Student: Which surface of the target, an N(4)-acetylcytidine amidohydrolase from Gammaproteobacteria, does this 70-residue minibinder cover?
The target is: MTFFARFEDDILAGKKTITIRDEAESHYVPGSIVTVSTLEQGRVFCQLKILSVTPVHLSQLNEFHAEQENMSLPQLKSVIQEIYPGLEQLFVIDYQIYSSNV
The starting binder is: NMSIEELEREIRIVRRMIARYMRMVEELERRGNPDDEEEKGVLYFANDLAWRKLKQLQALLRAREAEENQ

Predicted complex (target, then binder):
């Protein structure tokens, strides 16, 4: 599982506890442990326990999802539609820190 | 059921989006204005999402090219 390095601090601090993905990245298994690396360099920075993978329609996104992504709910929906025109089926992956290794 | 040509077109579109987001982030970082942090956050999210779409399109293109070679 990958994230941009800018999210590392928020993930490790427990401030970012979800990621919003499309169907192509919906294969994670609840209860599993995944190694997390930075997208830019492939540097491993933690392990996460997957808590849930929840199908969420675009219209079901709420203020919690927007807060997790540090934007307003209208902005979140607008950005998703700009990049994925017509995509309505999303997947919210909920996780917690399992291990912070150096 | 996208053709190779349609996939290549979509890849070009997404690459232009990524380039635009990166230029906007670089400009905001150059200004160094703390009031721009929310806008940068939106651009970082958009860039992450566009990169994921690009990887998906590239995988589909490789698969379609393999089908054409059979």
């Amino acid at each position: 599982m990958t994230f941009f390095a800018r999210f590392e601090d928020d993930i490790l601090a427990g401030k970012k506890t979800i990621t919003i993905r499309d169907e192509a990245e919906s294969h994670y298994v609840p209860g599993s442990i995944v190694t997390v690396s930075t997208l830019e360099q492939g540097r491993v920075f933690c392990q996460l326990k997957i808590l849930s993978v929840t199908p969420v329609h675009l219209s079901q996104l709420n203020e919690f999802h927007a807060e997790q992504e540090n934007m307003s709910l209208p902005q979140l929906k607008s950005v998703i539609q700009e990049i994925y025109p017509g995509l309505e089926q999303l997947f919210v992956i909920d996780y917690q820190i399992y291990s912070s290794n150096v | 059921n996208m053709s190779i040509e349609e996939l290549e077109r979509e890849i070009r579109i997404v690459r232009r989006m990524i380039a635009r987001y990166m230029r906007m982030v670089e400009e905001l970082e150059r200004r160094g204005n703390p009031d721009d942090e929310e806008e940068k956050g939106v651009l970082y999210f958009a860039n992450d999402l566009a990169w994921r779409k690009l990887k998906q399109l590239q995988a589909l293109l490789r698969a379609r090219e393999a089908e054409e070679n059979q």

Tutor: It covers a largely hydrophobic patch formed by the target's M71, L76, V79, I80, I83 and Y84, and extends to F4, L39 and the charged R6, R21, D22, E25 and E82. The binder's second helix supplies most contacts, with F45 and L49 against the patch, while its first helix reaches target E82 and I83. Every structure and binding change we discuss is a computed prediction, with no measurement to confirm it.

Student: The first candidate changes the binder with E67A. Is that predicted to harm or help the complex?

Tutor: Harm it, severely. Binder E67 lies near the end of the second helix with no stable target contact, yet the alanine variant cannot be placed reliably on the target. The contacts don't explain this, and the starting design stays.

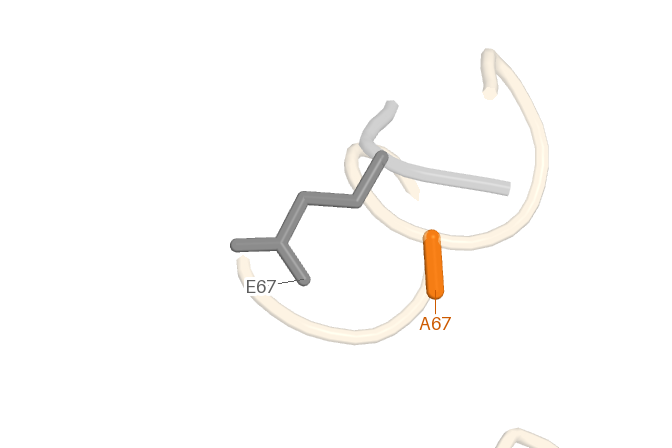
E67A is overlaid on the earlier design's pose, old side chain gray and new orange, with no target residue (blue in these close-ups) near enough to draw. In every panel, a dashed line is a polar contact in that particular model; the text goes by what most predictions agree on, which may be fewer bonds.

Student: True or false: N47L would outperform the starting design in predicted binding.

Tutor: False, the two roughly tie. Binder N47 only grazes target F4, whereas leucine rests against it. A nonpolar side chain suits an aromatic ring, but the contact brings no clear benefit here, so it is not kept.

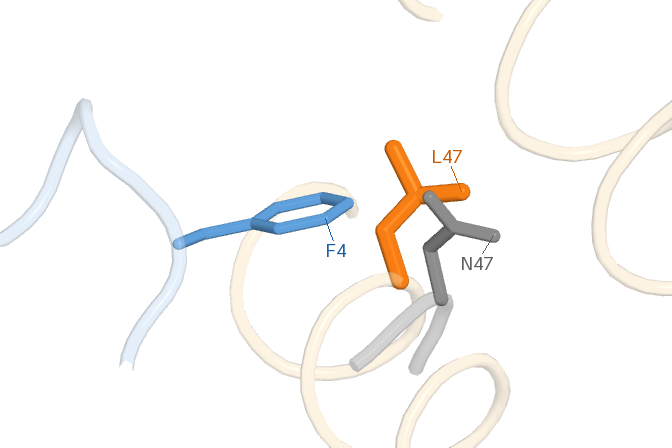
N47L is shown beside target F4.

Student: Is E38T+Y44D likely to make the binder stickier?

Tutor: No, it is predicted to be far less sticky. Binder E38 has no lasting contact, while Y44 lies against target R6. The variant has no dependable bound arrangement, and this pair cannot tell us which substitution is responsible. Neither is kept.

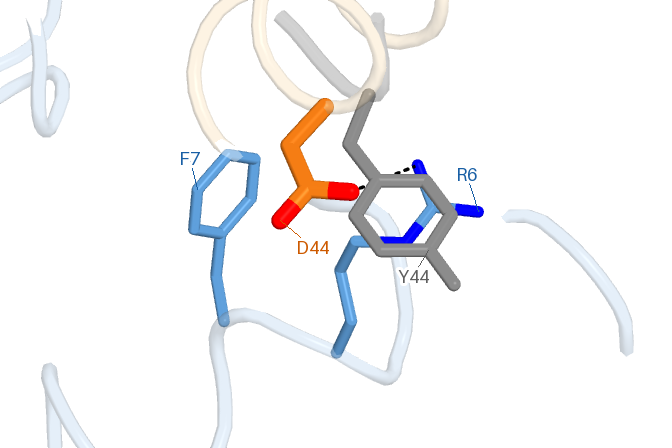
The Y44D substitution is shown with target R6 and F7.

Student: Would L49M+K53I tighten or loosen the modelled grip?

Tutor: Loosen it. Binder L49 nestles against target I80, I83 and Y84, and methionine keeps the isoleucines but loses Y84. Binder K53 touches I83 and Y84 and hydrogen-bonds to the I83 backbone, whereas isoleucine retains only the Y84 contact. New contacts elsewhere, including binder E38 with target S72, apparently don't compensate. Either substitution could be the cause, and both are dropped.

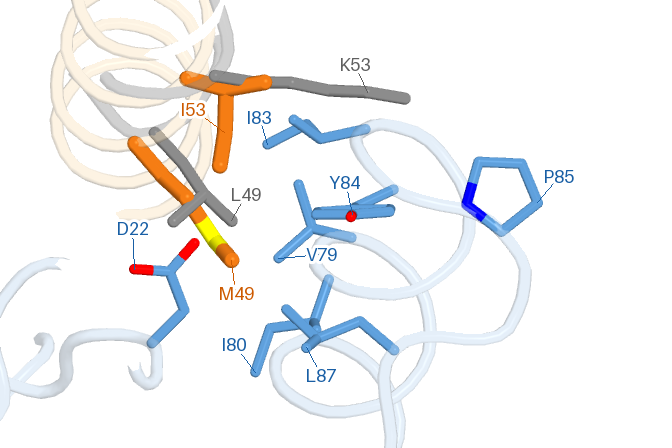
L49M+K53I is shown among target residues including I80, I83 and Y84.

Student: Which direction does predicted binding move with K53D?

Tutor: Sharply downward, leaving no credible bound structure. Lysine can lay its long chain along target I83 and Y84 and donate a hydrogen bond to the backbone carbonyl. Short, negative aspartate is poorly equipped for either job, which may explain the drop. The starting design remains the best so far.

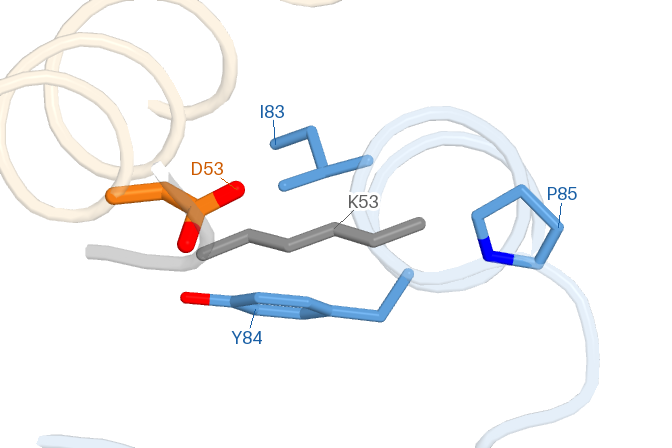
K53D is shown with target I83, Y84 and P85.

Student: Is G41S+W51L expected to be harmful or helpful?

Tutor: Helpful, and it becomes the best design so far. Binder G41 has no steady partner, but serine hydrogen-bonds to target R6 and touches N70. At binder position 51, tryptophan spans target F4 and L39, while leucine keeps just F4. Binder F45 also reaches target I20, although Q56 loses its hydrogen bond to target D22. Serine's hydroxyl suits its polar neighbors, but this candidate can't divide the credit.

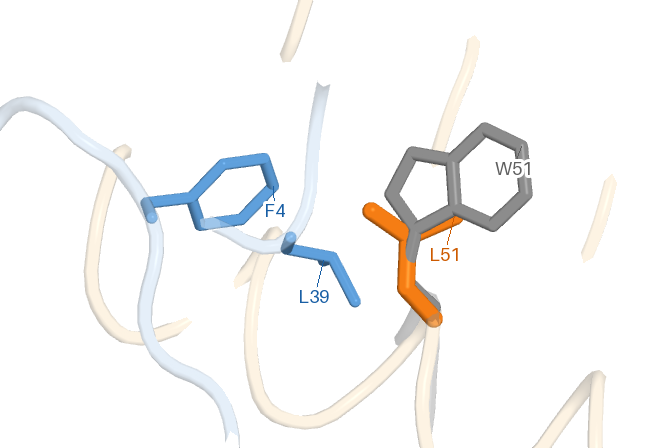
The W51L substitution is shown with target F4 and L39.

Student: True or false: adding D48T+R52P would beat that design in predicted binding.

Tutor: False, it would underperform. Binder position 48 trades target F4 for R21. Binder R52 hydrogen-bonds to target T2 and forms a salt bridge with E25, despite sitting near the positive R21. Proline merely touches E25, and binder K53 also loses its backbone hydrogen bond. Lost polar contacts and proline's tendency to distort helices are plausible causes, though D48T may contribute. Both are discarded.

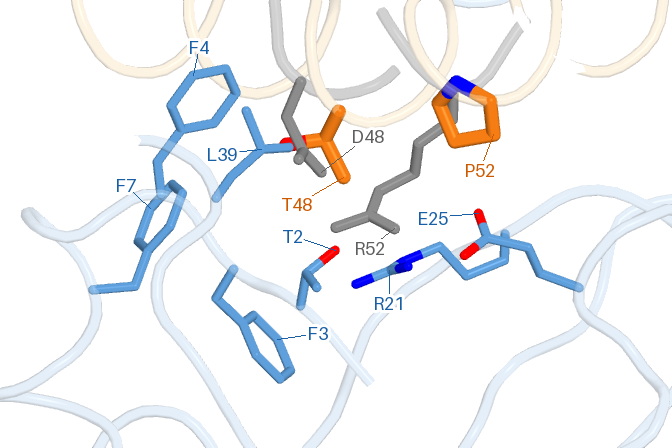
D48T+R52P is shown with target residues including T2, F4, R21 and E25.

Student: Is Y44D alone, on the G41S+W51L design, likely to make it stickier?

Tutor: No, the prediction is much less sticky. Binder Y44 offers target R6 a broad aromatic face. Aspartate could in principle pair with that arginine, but no trustworthy complex emerges, so the reason is unclear. Tyrosine stays.

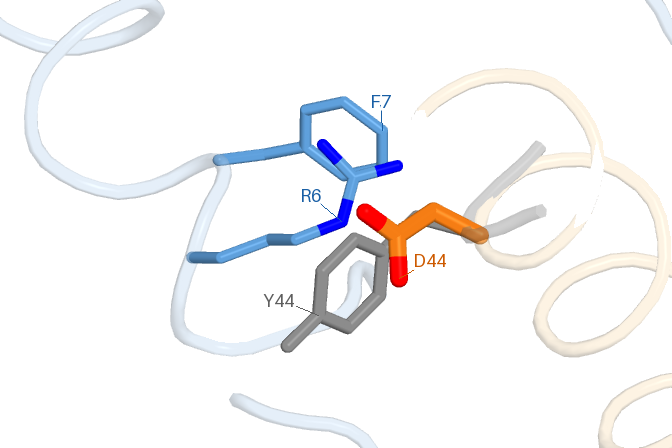
Y44D is shown beside target R6 and F7.

Student: Would A50S tighten or loosen the predicted grip?

Tutor: Neither, likely. Binder A50 sits against target I83, and the more polar serine only brushes it. That small contact seems to matter little, and the substitution is not adopted.

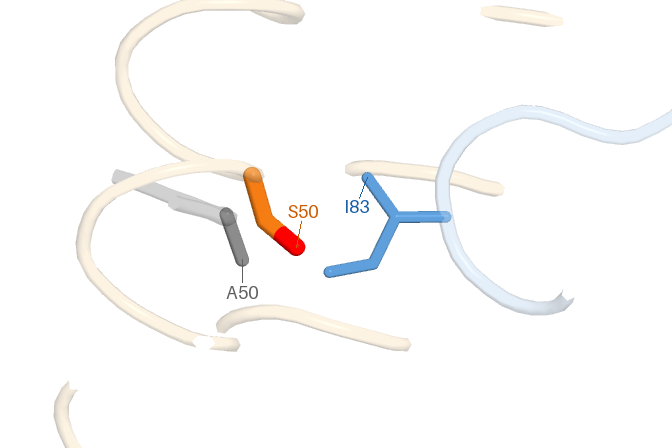
A50S is shown next to target I83.

Student: Which way does computed binding move with Y44D+L51F?

Tutor: Far downward. Binder Y44 starts against target R6 and L51 against F4, but the variant's placement is too uncertain to assign new contacts. Y44D alone does similar damage in this design, so we learn little about phenylalanine. Neither carries forward.

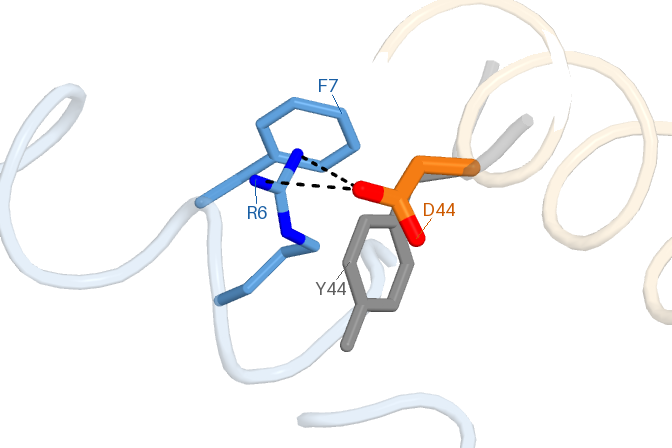
The Y44D half of the pair is shown with target R6 and F7.

Student: Is K53L predicted to harm or help?

Tutor: Harm, by a wide margin, and no reliable complex remains. Leucine is greasy enough for target I83 and Y84, but its side chain cannot hydrogen-bond to the I83 backbone. Since aspartate also fares badly, I infer that this position needs lysine's reach together with its donor tip. K53 stays.

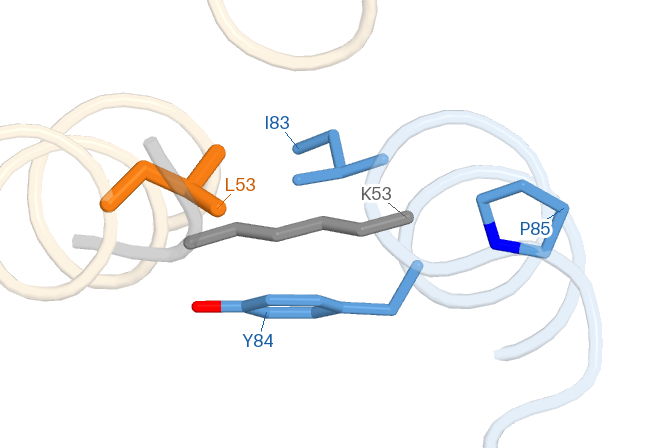
K53L is shown with target I83, Y84 and P85.

Student: True or false: S41D+Y44Q would be expected to outperform the best design so far.

Tutor: False, it falls short. At binder position 41, aspartate loses serine's hydrogen bond to target R6 and scarcely reaches N70. Glutamine at 44 keeps tyrosine's contact with R6 and adds a hydrogen bond, and binder D48 gains a salt bridge to R6. However, binder F45 loses target I20 and Q56 loses A24. Extra polar links to R6 don't guarantee a predicted gain, and the pair is dropped.

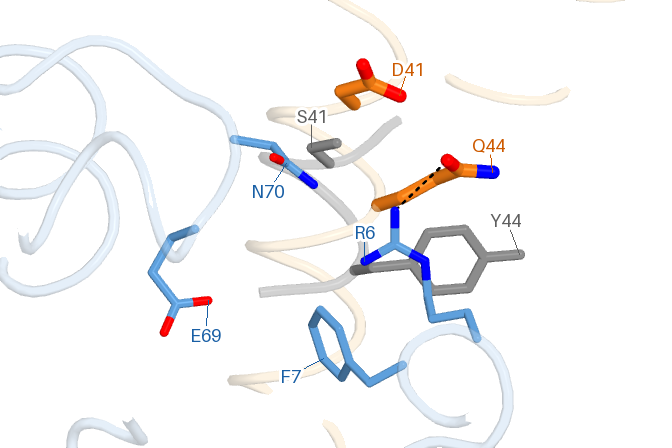
S41D+Y44Q is shown with target R6, F7, E69 and N70.

Student: Is N47L, now on the G41S+W51L design, likely to make the binder stickier?

Tutor: Yes, it is predicted to be stickier and becomes the best design so far. Both asparagine and leucine at binder position 47 meet target F4, while binder A50 loses touch with I83. Leucine may be the better partner for the ring now that nearby position 51 is smaller. The contacts don't establish that, but the earlier tie suggests the surrounding residues matter.

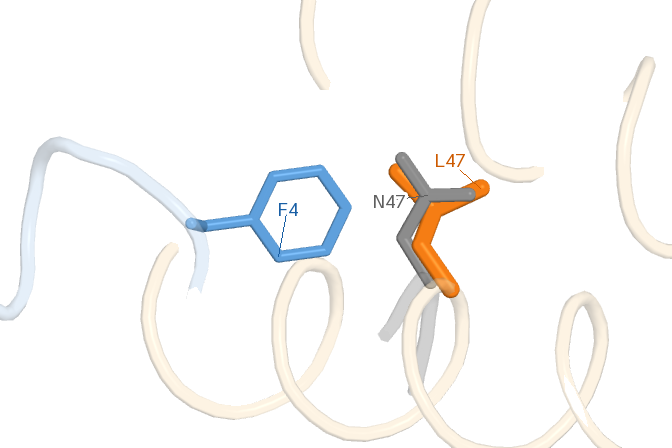
N47L is shown against target F4.

Student: Would Y44R+K53E tighten or loosen the modelled grip?

Tutor: Loosen it greatly. Binder Y44 now lies against target F4 and R6, and K53 still holds I83 and Y84, but the variant finds no convincing placement. Arginine would bring positive charge toward R6, and glutamate would remove the donor to the I83 backbone. Either could hurt, and neither is kept.

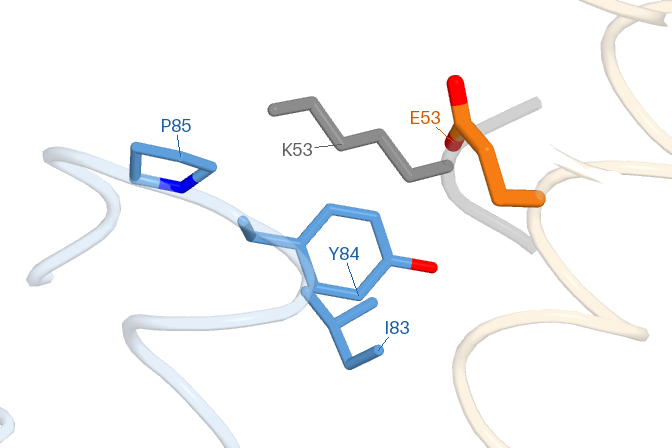
The K53E substitution is shown with target I83, Y84 and P85.

Student: Which direction does predicted binding move with L51W, restoring the original residue?

Tutor: Downward, so leucine stays. Binder L51 only skims target F4 and L39, while tryptophan presses against both, and binder D48 and Q56 gain hydrogen bonds. More contact thus accompanies a poorer prediction, which the contacts alone don't explain. The bulky ring may fit awkwardly alongside binder L47.

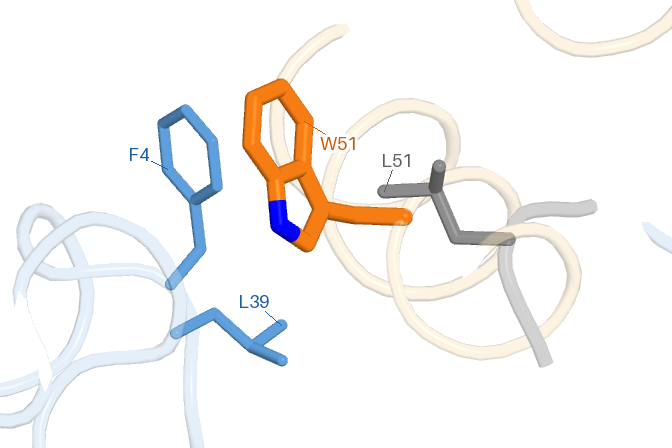
L51W is shown with target F4 and L39.

Student: Is Y44D, on the design carrying G41S+N47L+W51L, predicted to be harmful or helpful?

Tutor: Helpful, and it is kept. Like tyrosine, aspartate at binder position 44 touches target F4 and R6, but it also reaches F7 and forms a salt bridge with R6. Binder E29 replaces E37 as another partner for R6, and D48 gains a hydrogen bond to the F4 backbone and contact with F7, while binder M17 and R52 lose some contact. The earlier Y44D-only candidate differs from this one just by lacking N47L. Perhaps L47 secures F4 enough for the binder to give up tyrosine and benefit from the charge pair.

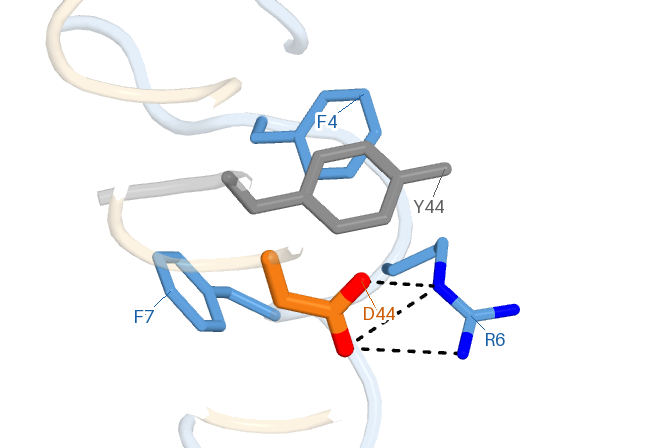
Y44D is shown with target F4, R6 and F7.

Student: Which design is best overall?

Tutor: That last one, G41S+Y44D+N47L+W51L. It is predicted to bind far better than the start, with a confidently modelled interface.
Its sequence is: NMSIEELEREIRIVRRMIARYMRMVEELERRGNPDDEEEKSVLDFALDLALRKLKQLQALLRAREAEENQ

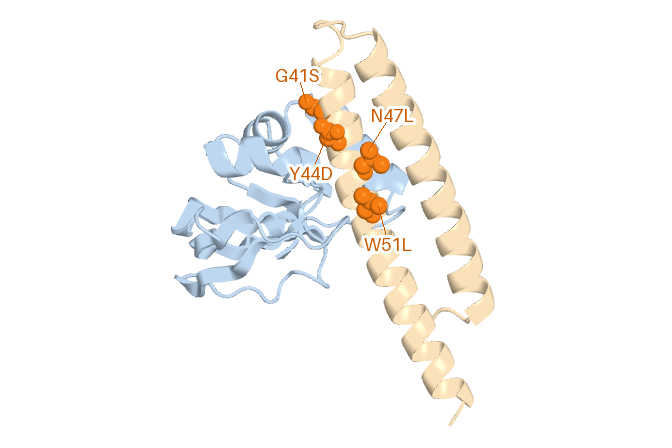
The final complex shows the target in pale blue and the binder in pale orange, with side chains that differ from the start as orange spheres.

Student: What does this target want from a binder?

Tutor: The predictions favor a hydrophobic core with well-placed polar side chains around it. Binder F45 and L49 cover the target patch from M71 to Y84, while M17, R20 and Y21 engage target E82 and I83, though none of these is tested alone. Binder position 53 favors a long hydrogen-bond donor for the I83 backbone, and R52 and Q56 supply polar links to target T2, D22 and Y84.

Around target F4, the predictions favor leucines at binder positions 47 and 51, with a small serine at 41 beside target N70. Aspartate at 44 suits target R6, but only in the design that has L47. They argue against acidic or purely hydrophobic replacements for K53, tryptophan at 51 in this setting, the D48T+R52P pair, and assuming that a residue without contacts, such as E67, is free to change.